Substitutions in a minibinder against UPF0125 protein CMD83_18790

The target was UPF0125 protein CMD83_18790, from a Gammaproteobacteria bacterium.

Target sequence: MRSANGRTSSMAAEGSVLPVEVAFGLPDAQVVIELSVPEGTTLGEALERADLQRFFPDIDFGSLPKGIFGEVRPADTVLAAHDRVEVYRPVERDPKRARRERVAAEREAARRG

Starting sequence of the 66-residue binder: MSLREEIIELLEATEKLVKEQGSEKEQLYVLPISYALKALESGDEIMMRKAKRYAERIYRKYKARQ

Computed backbone of the complex, before any changes:
């Protein structure tokens, strides 16, 4: 008897949209998802639309760093036309990087001490 | 120098660093390359300006590893 509740789909069809991309992957298995999103859409919202989990079911994308054009950004970052949202791979064991991280942690602990 | 030429020079300079470091397959390198090639193919000035900024950032990251 009652349709639930108003009409919203025609506004979405006629609103301003921006072309953006979401990217993740390895050299041989890159996924780039092109989206049209409403103006004002954030990084986090674009990631939800992209649904990367479908392509990489074993990866917890919520725990990975995310950014735009090589820089980590907060989830509430507002997107502009042609932005590419990126999800970065888990930290690999790079001995030099691991050493630098240990040294930084040791320096921070000493400062607090 | 044209925006196209600037992007190409940045990509070539970064490729040299990446080959010296053995990092050709890193996501940090592969993602900017694909974006920049798409931007160059499109000819869209906004996209190409973003590609240049992206390439500059990635170049600096690989340079800092030296």
């Amino acid at each position: 008897m009652r349709s639930a509740n108003g009409r919203t789909s025609s506004m979405a069809a006629e609103g301003s949209v921006l072309p953006v991309e979401v990217a993740f992957g390895l050299p041989d298995a890159q996924v780039v998802i092109e989206l049209s999103v409403p103006e004002g859409t954030t990084l986090g919202e674009a990631l939800e639309r992209a649904d990367l989990q479908r392509f990489f079911p074993d990866i917890d994308f919520g725990s990975l760093p995310k950014g735009i054009f090589g820089e980590v950004r907060p989830a509430d970052t507002v997107l502009a036309a042609h932005d590419r949202v990126e999800v970065y791979r888990p930290v690999e064991r790079d001995p030099k990087r691991a050493r630098r991280e240990r040294v930084a942690a040791e320096r921070e602990a000493a400062r607090r001490g | 120098m044209s925006l196209r030429e600037e992007i190409i020079e940045l990509l070539e300079a970064t490729e040299k660093l990446v080959k010296e470091q053995g990092s050709e397959k890193e996501q940090l390198y592969v993602l900017p390359i694909s974006y920049a090639l798409k931007a160059l193919e499109s000819g869209d000035e906004i996209m190409m300006r973003k590609a240049k900024r992206y390439a500059e950032r990635i170049y600096r990251k690989y340079k800092a590893r030296q």

All structures and effects on binding described here were computational predictions, not measurements.

The first mutant carried R57L, in the binder's third helix. R57 had hydrogen-bonded to the backbone of target F69 and formed a salt bridge with target E71, while lying near the like-charged target R73. With leucine in place, the binder was predicted to bind about as readily as the parent sequence, and the substitution was not kept. L57 rested against target G70 and E71. Relief from the repulsion with R73 may have offset the lost polar contacts.

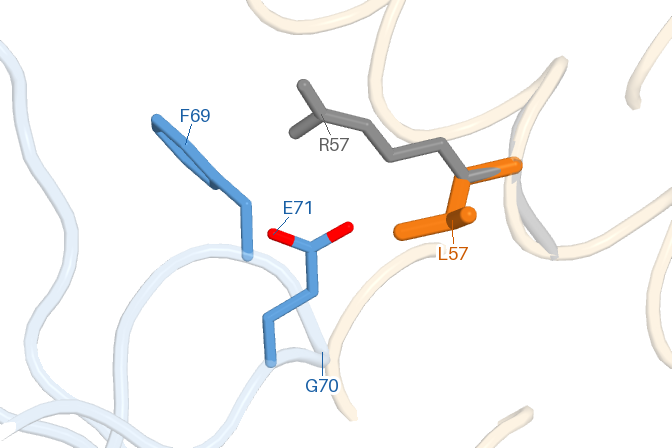
R57L beside target F69, G70 and E71, with the old binder laid onto the new pose, the old side chain gray, the new one orange and target residues blue. In every panel, a dashed line is a polar contact in that particular model; the text follows the consensus of the predictions, so the two can differ.

Next came D44E, at a binder loop residue that had only grazed target H82. Its modelled binding was on par with that of the parent sequence, so D44 stayed. The longer glutamate hydrogen-bonded to H82. Elsewhere, binder L31 gained contact with target A23, while binder K38 came near the like-charged target R84. These small changes may have cancelled out.

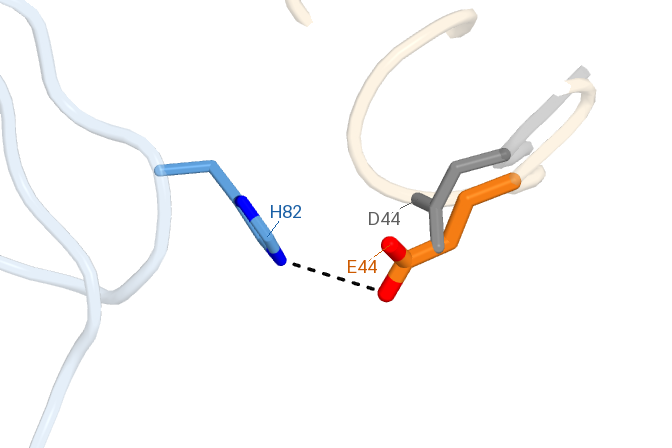
D44E beside target H82.

K50V changed a third-helix lysine that had lain against target F69 and H82, hydrogen-bonded to the backbone of target A81 and formed a salt bridge with target D83. The substitution sharply lowered predicted affinity and was dropped. No reliable bound arrangement emerged. Lysine offers a long hydrocarbon stem for packing and a charged tip for polar partners, and the short, uncharged valine presumably could not serve both roles.

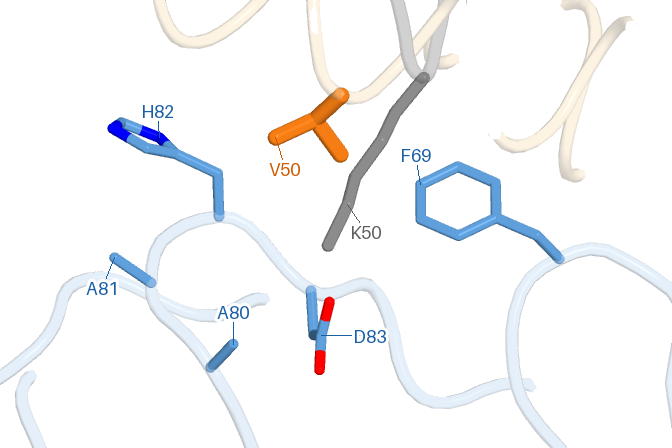
K50V with target F69, A80, A81, H82 and D83.

Y54F removed the hydroxyl from a tyrosine one turn along the same helix, which had packed against target F69 and hydrogen-bonded to target E86. Binding was expected to be far weaker than that of the parent sequence, and Y54 was retained. The mutant could not be placed on the target with confidence. Because the ring remained, the likeliest cause was the missing hydrogen bond to E86.

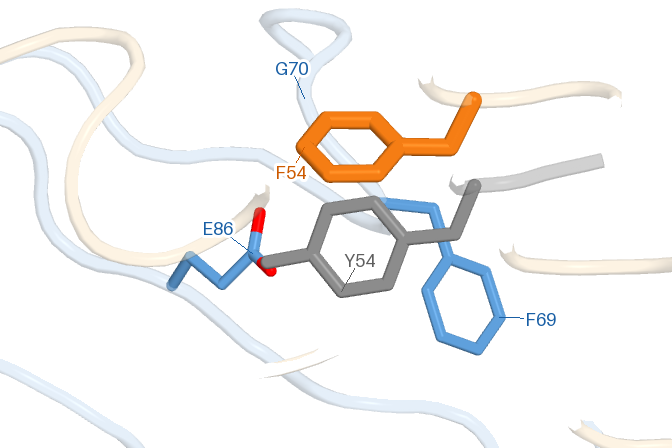
Y54F with target F69, G70 and E86.

Y35F made the same chemical change in the binder's second helix, where Y35 had contacted target F69 and R84 and hydrogen-bonded to the backbone of target H82. Computed binding came out weaker than for the parent sequence, and the mutant was set aside. F35 still met F69 and R84, but the bond to H82 was gone. This suggested that the hydroxyl contributed something beyond the packing of the ring.

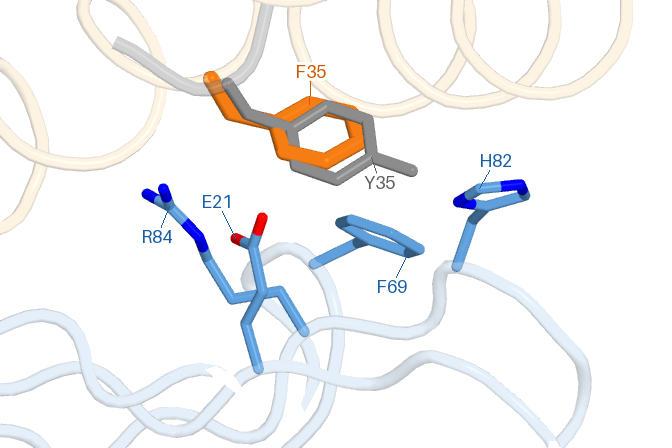
Y35F with target E21, F69, H82 and R84.

K50R put arginine in place of the binder lysine that reached target F69, A81, H82 and D83. The modelled interface was much less stable, and the parent sequence stood. As with valine, no dependable pose was found. Positive charge alone was apparently insufficient: the broad, flat guanidinium group may not have fitted where the compact amine of lysine met both A81 and D83.

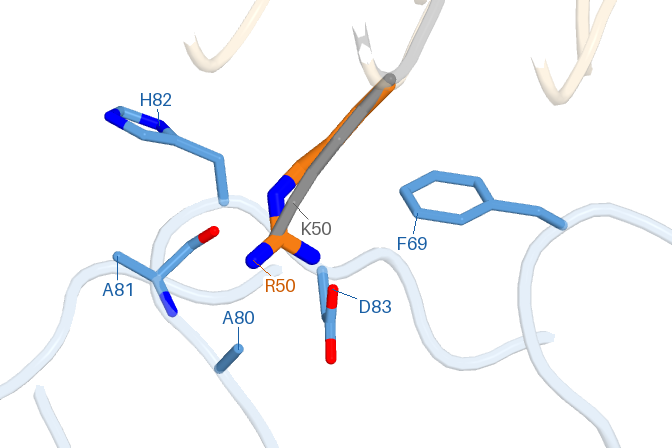
K50R laid onto the earlier design's pose, with target F69, A80, A81, H82 and D83.

Q27W altered the start of the binder's second helix, where glutamine had hydrogen-bonded to the backbone of target V87 and R89. The mutant was predicted to bind much as before and was not carried forward. The tryptophan lay against target G25, P27 and R89, while binder K61 lost its hydrogen bond to the backbone of target G70. The position seemed to have room for a large ring, but filling it brought no net benefit.

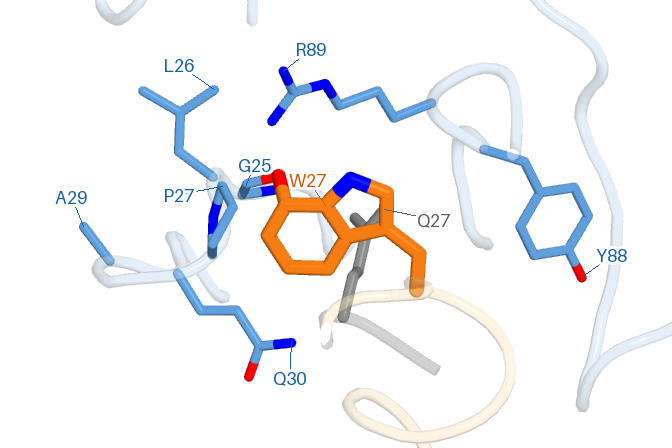
Q27W with target G25, L26, P27, A29, Q30, Y88 and R89.

L31K introduced a charge into the second helix. L31 had packed against target Q30 and E86, with its backbone hydrogen-bonded to target R84. Modelled binding was far weaker than that of the parent sequence, so the lysine was rejected. The complex had no well-defined arrangement. Although E86 might have looked like a salt-bridge partner, the site probably needed a nonpolar side chain, since burying a charge means stripping away its water at considerable cost.

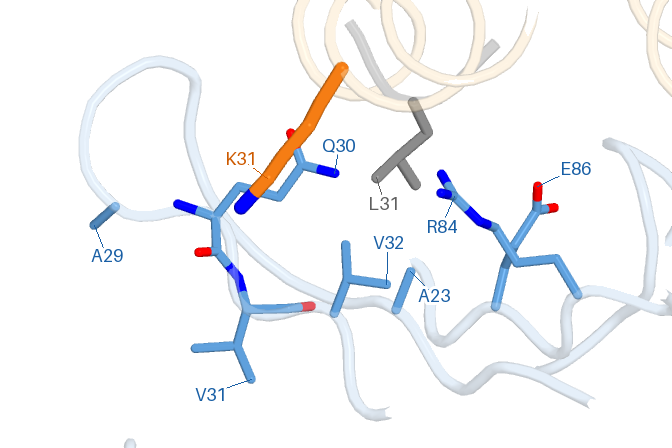
L31K laid onto the earlier design's pose, with target A23, A29, Q30, V31, V32, R84 and E86.

D44L replaced the binder loop aspartate that just brushed target H82. Predicted affinity fell steeply, and the substitution was discarded. No convincing pose was obtained, and so slight an original contact did not explain the size of the loss. Since glutamate had been tolerated, an acidic or polar group here may have helped to shape the binder's own loop or the start of its third helix.

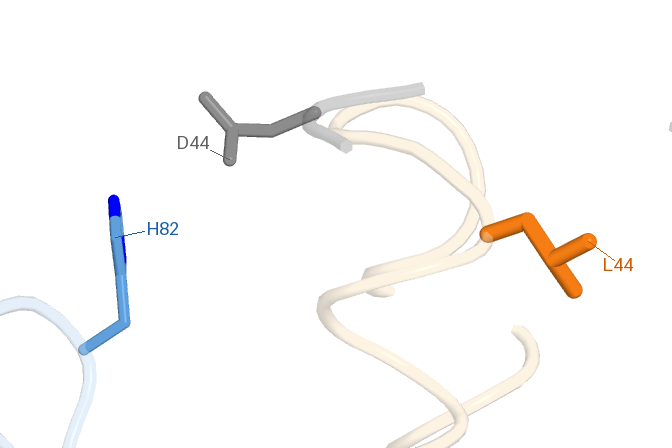
D44L laid onto the earlier design's pose, beside target H82.

Q27A trimmed away the binder side chain that had bonded to the backbone of target V87 and R89. Expected binding was level with that of the parent sequence, which remained unchanged. Alanine made only a glancing contact with target G25. With both a very small and a very large replacement tolerated, the glutamine's hydrogen bonds appeared to be dispensable.

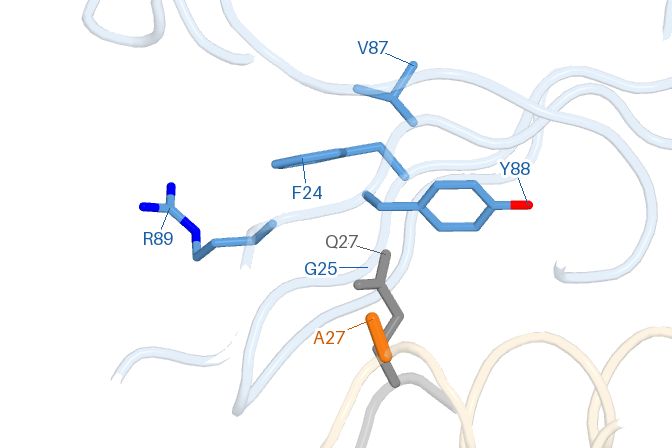
Q27A with target F24, G25, V87, Y88 and R89.

Y35L exchanged the binder tyrosine at target F69, H82 and R84 for an aliphatic residue. Predicted binding came out far weaker than for the parent sequence, and Y35 was kept. This mutant had no reliable placement on the target. Phenylalanine had cost less, which suggested that the flat ring supported the packing against F69 and R84 and that the hydroxyl added to it. Leucine supplied neither.

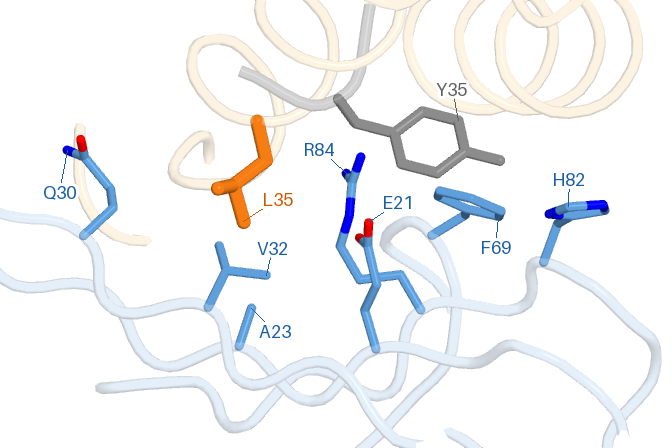
Y35L with target E21, A23, Q30, V32, F69, H82 and R84.

M47F changed a third-helix methionine that had rested on target H82. The resulting interface was predicted to be less stable, and the mutant was not adopted. F47 still touched H82 and found no new partner, while binder K38 came near the like-charged target R84. That approach had also occurred harmlessly with D44E, so the contacts gave no clear explanation. Flexible methionine may simply have fitted H82 better than a rigid ring.

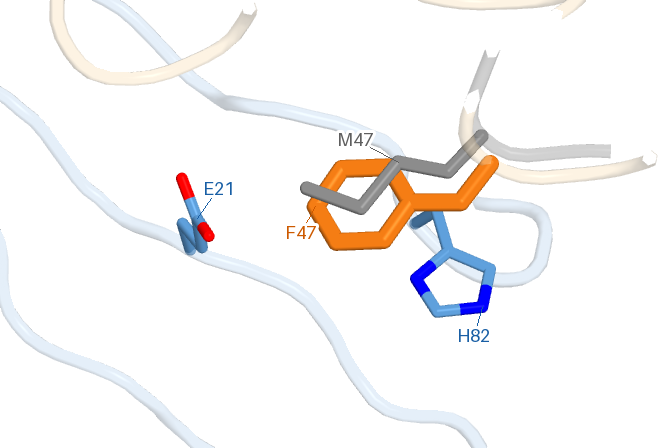
M47F with target E21 and H82.

V30P placed proline in the binder's second helix, at a valine that had scarcely reached target Q30. The binder was predicted to bind about as readily as before, and V30 was left in place. The proline had no consistent target contact, and binder K38 lost its packing against target E21 and lay close to target R84. Proline often disrupts helices, but this stretch apparently accommodated it.

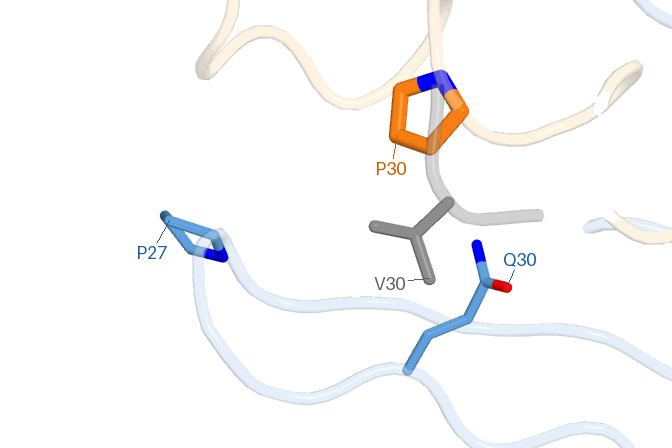
V30P with target P27 and Q30.

R57K changed the binder arginine that engaged the backbone of target F69 and the side chain of target E71, close to target R73. Its computed binding was stronger, and this mutant became the parent sequence. K57 preserved the hydrogen bond, the packing and the salt bridge without the close approach to R73. Leucine had also avoided R73 but had given up the polar contacts, so lysine probably succeeded by shedding the repulsion while retaining the attraction.

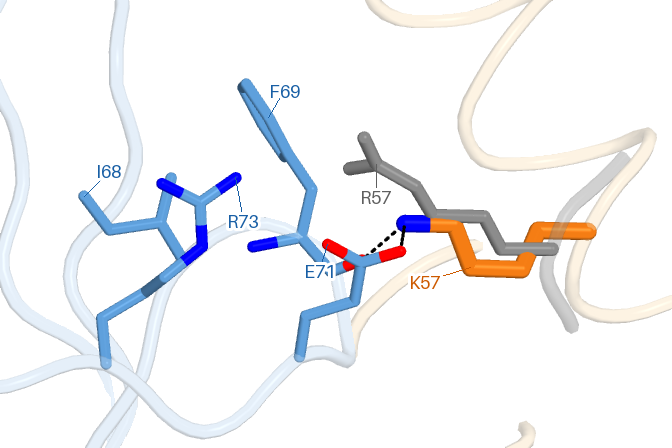
R57K with target I68, F69, E71 and R73.

L31F was made in that new parent sequence, where binder L31 had packed against target E86 and hydrogen-bonded through its backbone to target R84. The substitution greatly raised predicted affinity and was carried forward with R57K. F31 contacted target A23, F24, E86 and Y88, although the backbone bond to R84 was no longer seen. Binder D44 gained a hydrogen bond to target H82, and binder Y54 gained one to the backbone of target G70, while binder Q27 and K61 lost theirs to the backbone of target G25 and G70, respectively. The ring probably filled a largely nonpolar site more completely than leucine had, a reading consistent with the loss on introducing lysine.

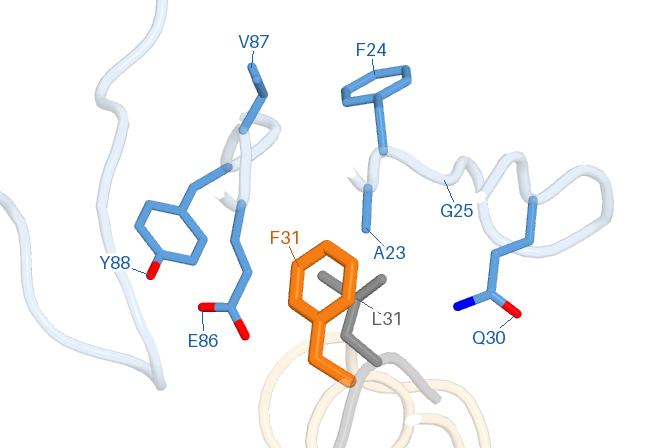
L31F with target A23, F24, G25, Q30, E86, V87 and Y88.

I33R changed a second-helix residue of the binder that had made no lasting contact with the target. Binding was expected to be stronger than that of the parent sequence, and I33R joined R57K+L31F. The arginine made no lasting contact either, so the interface did not account for the gain. An indirect effect on the binder's own helices or surface charge was possible.

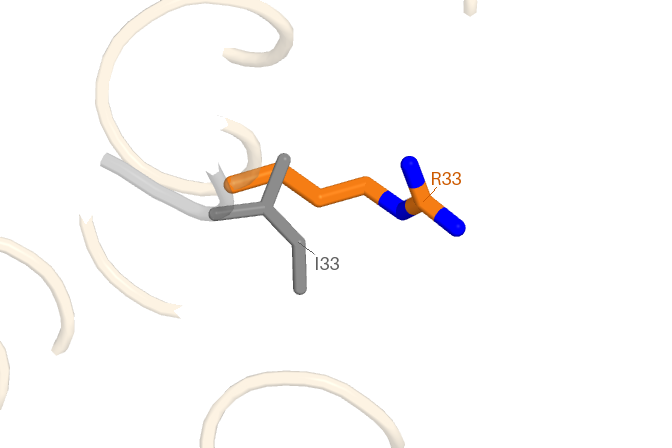
I33R, with no target residue close enough to be drawn.

E26I altered the binder loop just before the second helix, where glutamate had had no persistent target partner. Modelled binding came out far weaker than for the parent sequence, and E26 was retained. I26 packed against target P27, but binder K25 lost its own contact with that proline. Binder Q27 also lost contact with target Y88, and binder D44 lost its hydrogen bond to target H82. The new hydrophobic contact may have shifted the binder at the expense of existing ones.

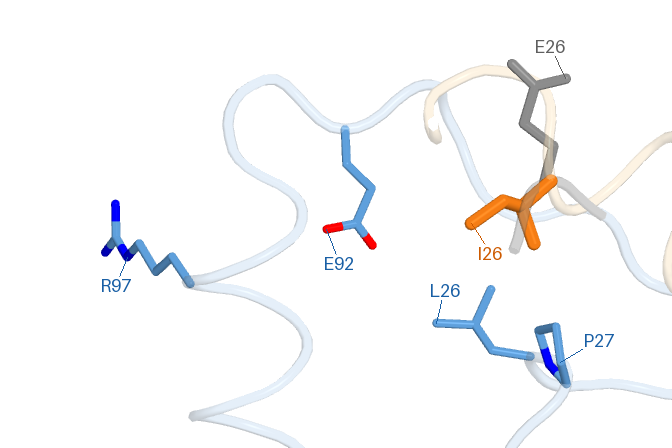
E26I with target L26, P27, E92 and R97.

The best design overall was L31F+I33R+R57K, which had a confidently modelled interface and was predicted to bind far more strongly than the starting binder.

Final sequence: MSLREEIIELLEATEKLVKEQGSEKEQLYVFPRSYALKALESGDEIMMRKAKRYAEKIYRKYKARQ

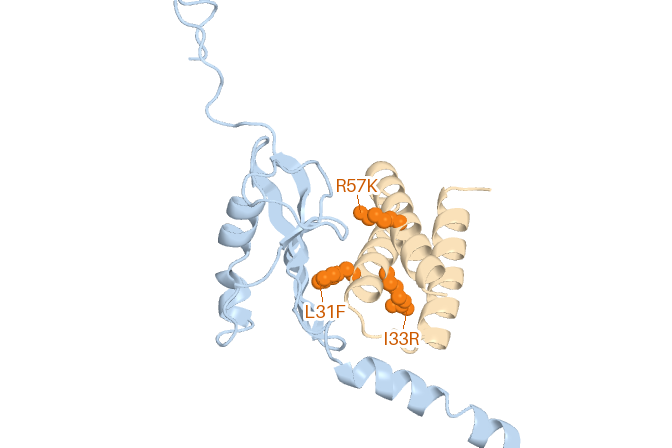
The whole final complex, with the target pale blue, the binder pale orange and the side chains that differ from the start as orange spheres.

Taken together, the predictions favored a binder with three aromatic anchors: phenylalanine at 31 against target A23, F24, E86 and Y88, tyrosine at 35 against target F69, H82 and R84, and tyrosine at 54 against target F69 and E86. Both tyrosines needed their hydroxyls. Lysine was preferred over arginine at binder position 50, by target A81 and D83, and at 57, by target E71. Beside target H82, the preferences were methionine at binder position 47 and an acidic residue at 44. Arginine at 33 was favored for reasons that remained unclear, while positions 27 and 30 were permissive. Binder S34, bonded to target Q30 and R84, and binder K38, paired with target E21 and E34, also sat in the interface but were never varied. The predictions argued against lysine at binder position 31, either replacement tried for Y35 or K50, phenylalanine at 47 or 54, and hydrophobic residues in place of the loop acids E26 and D44.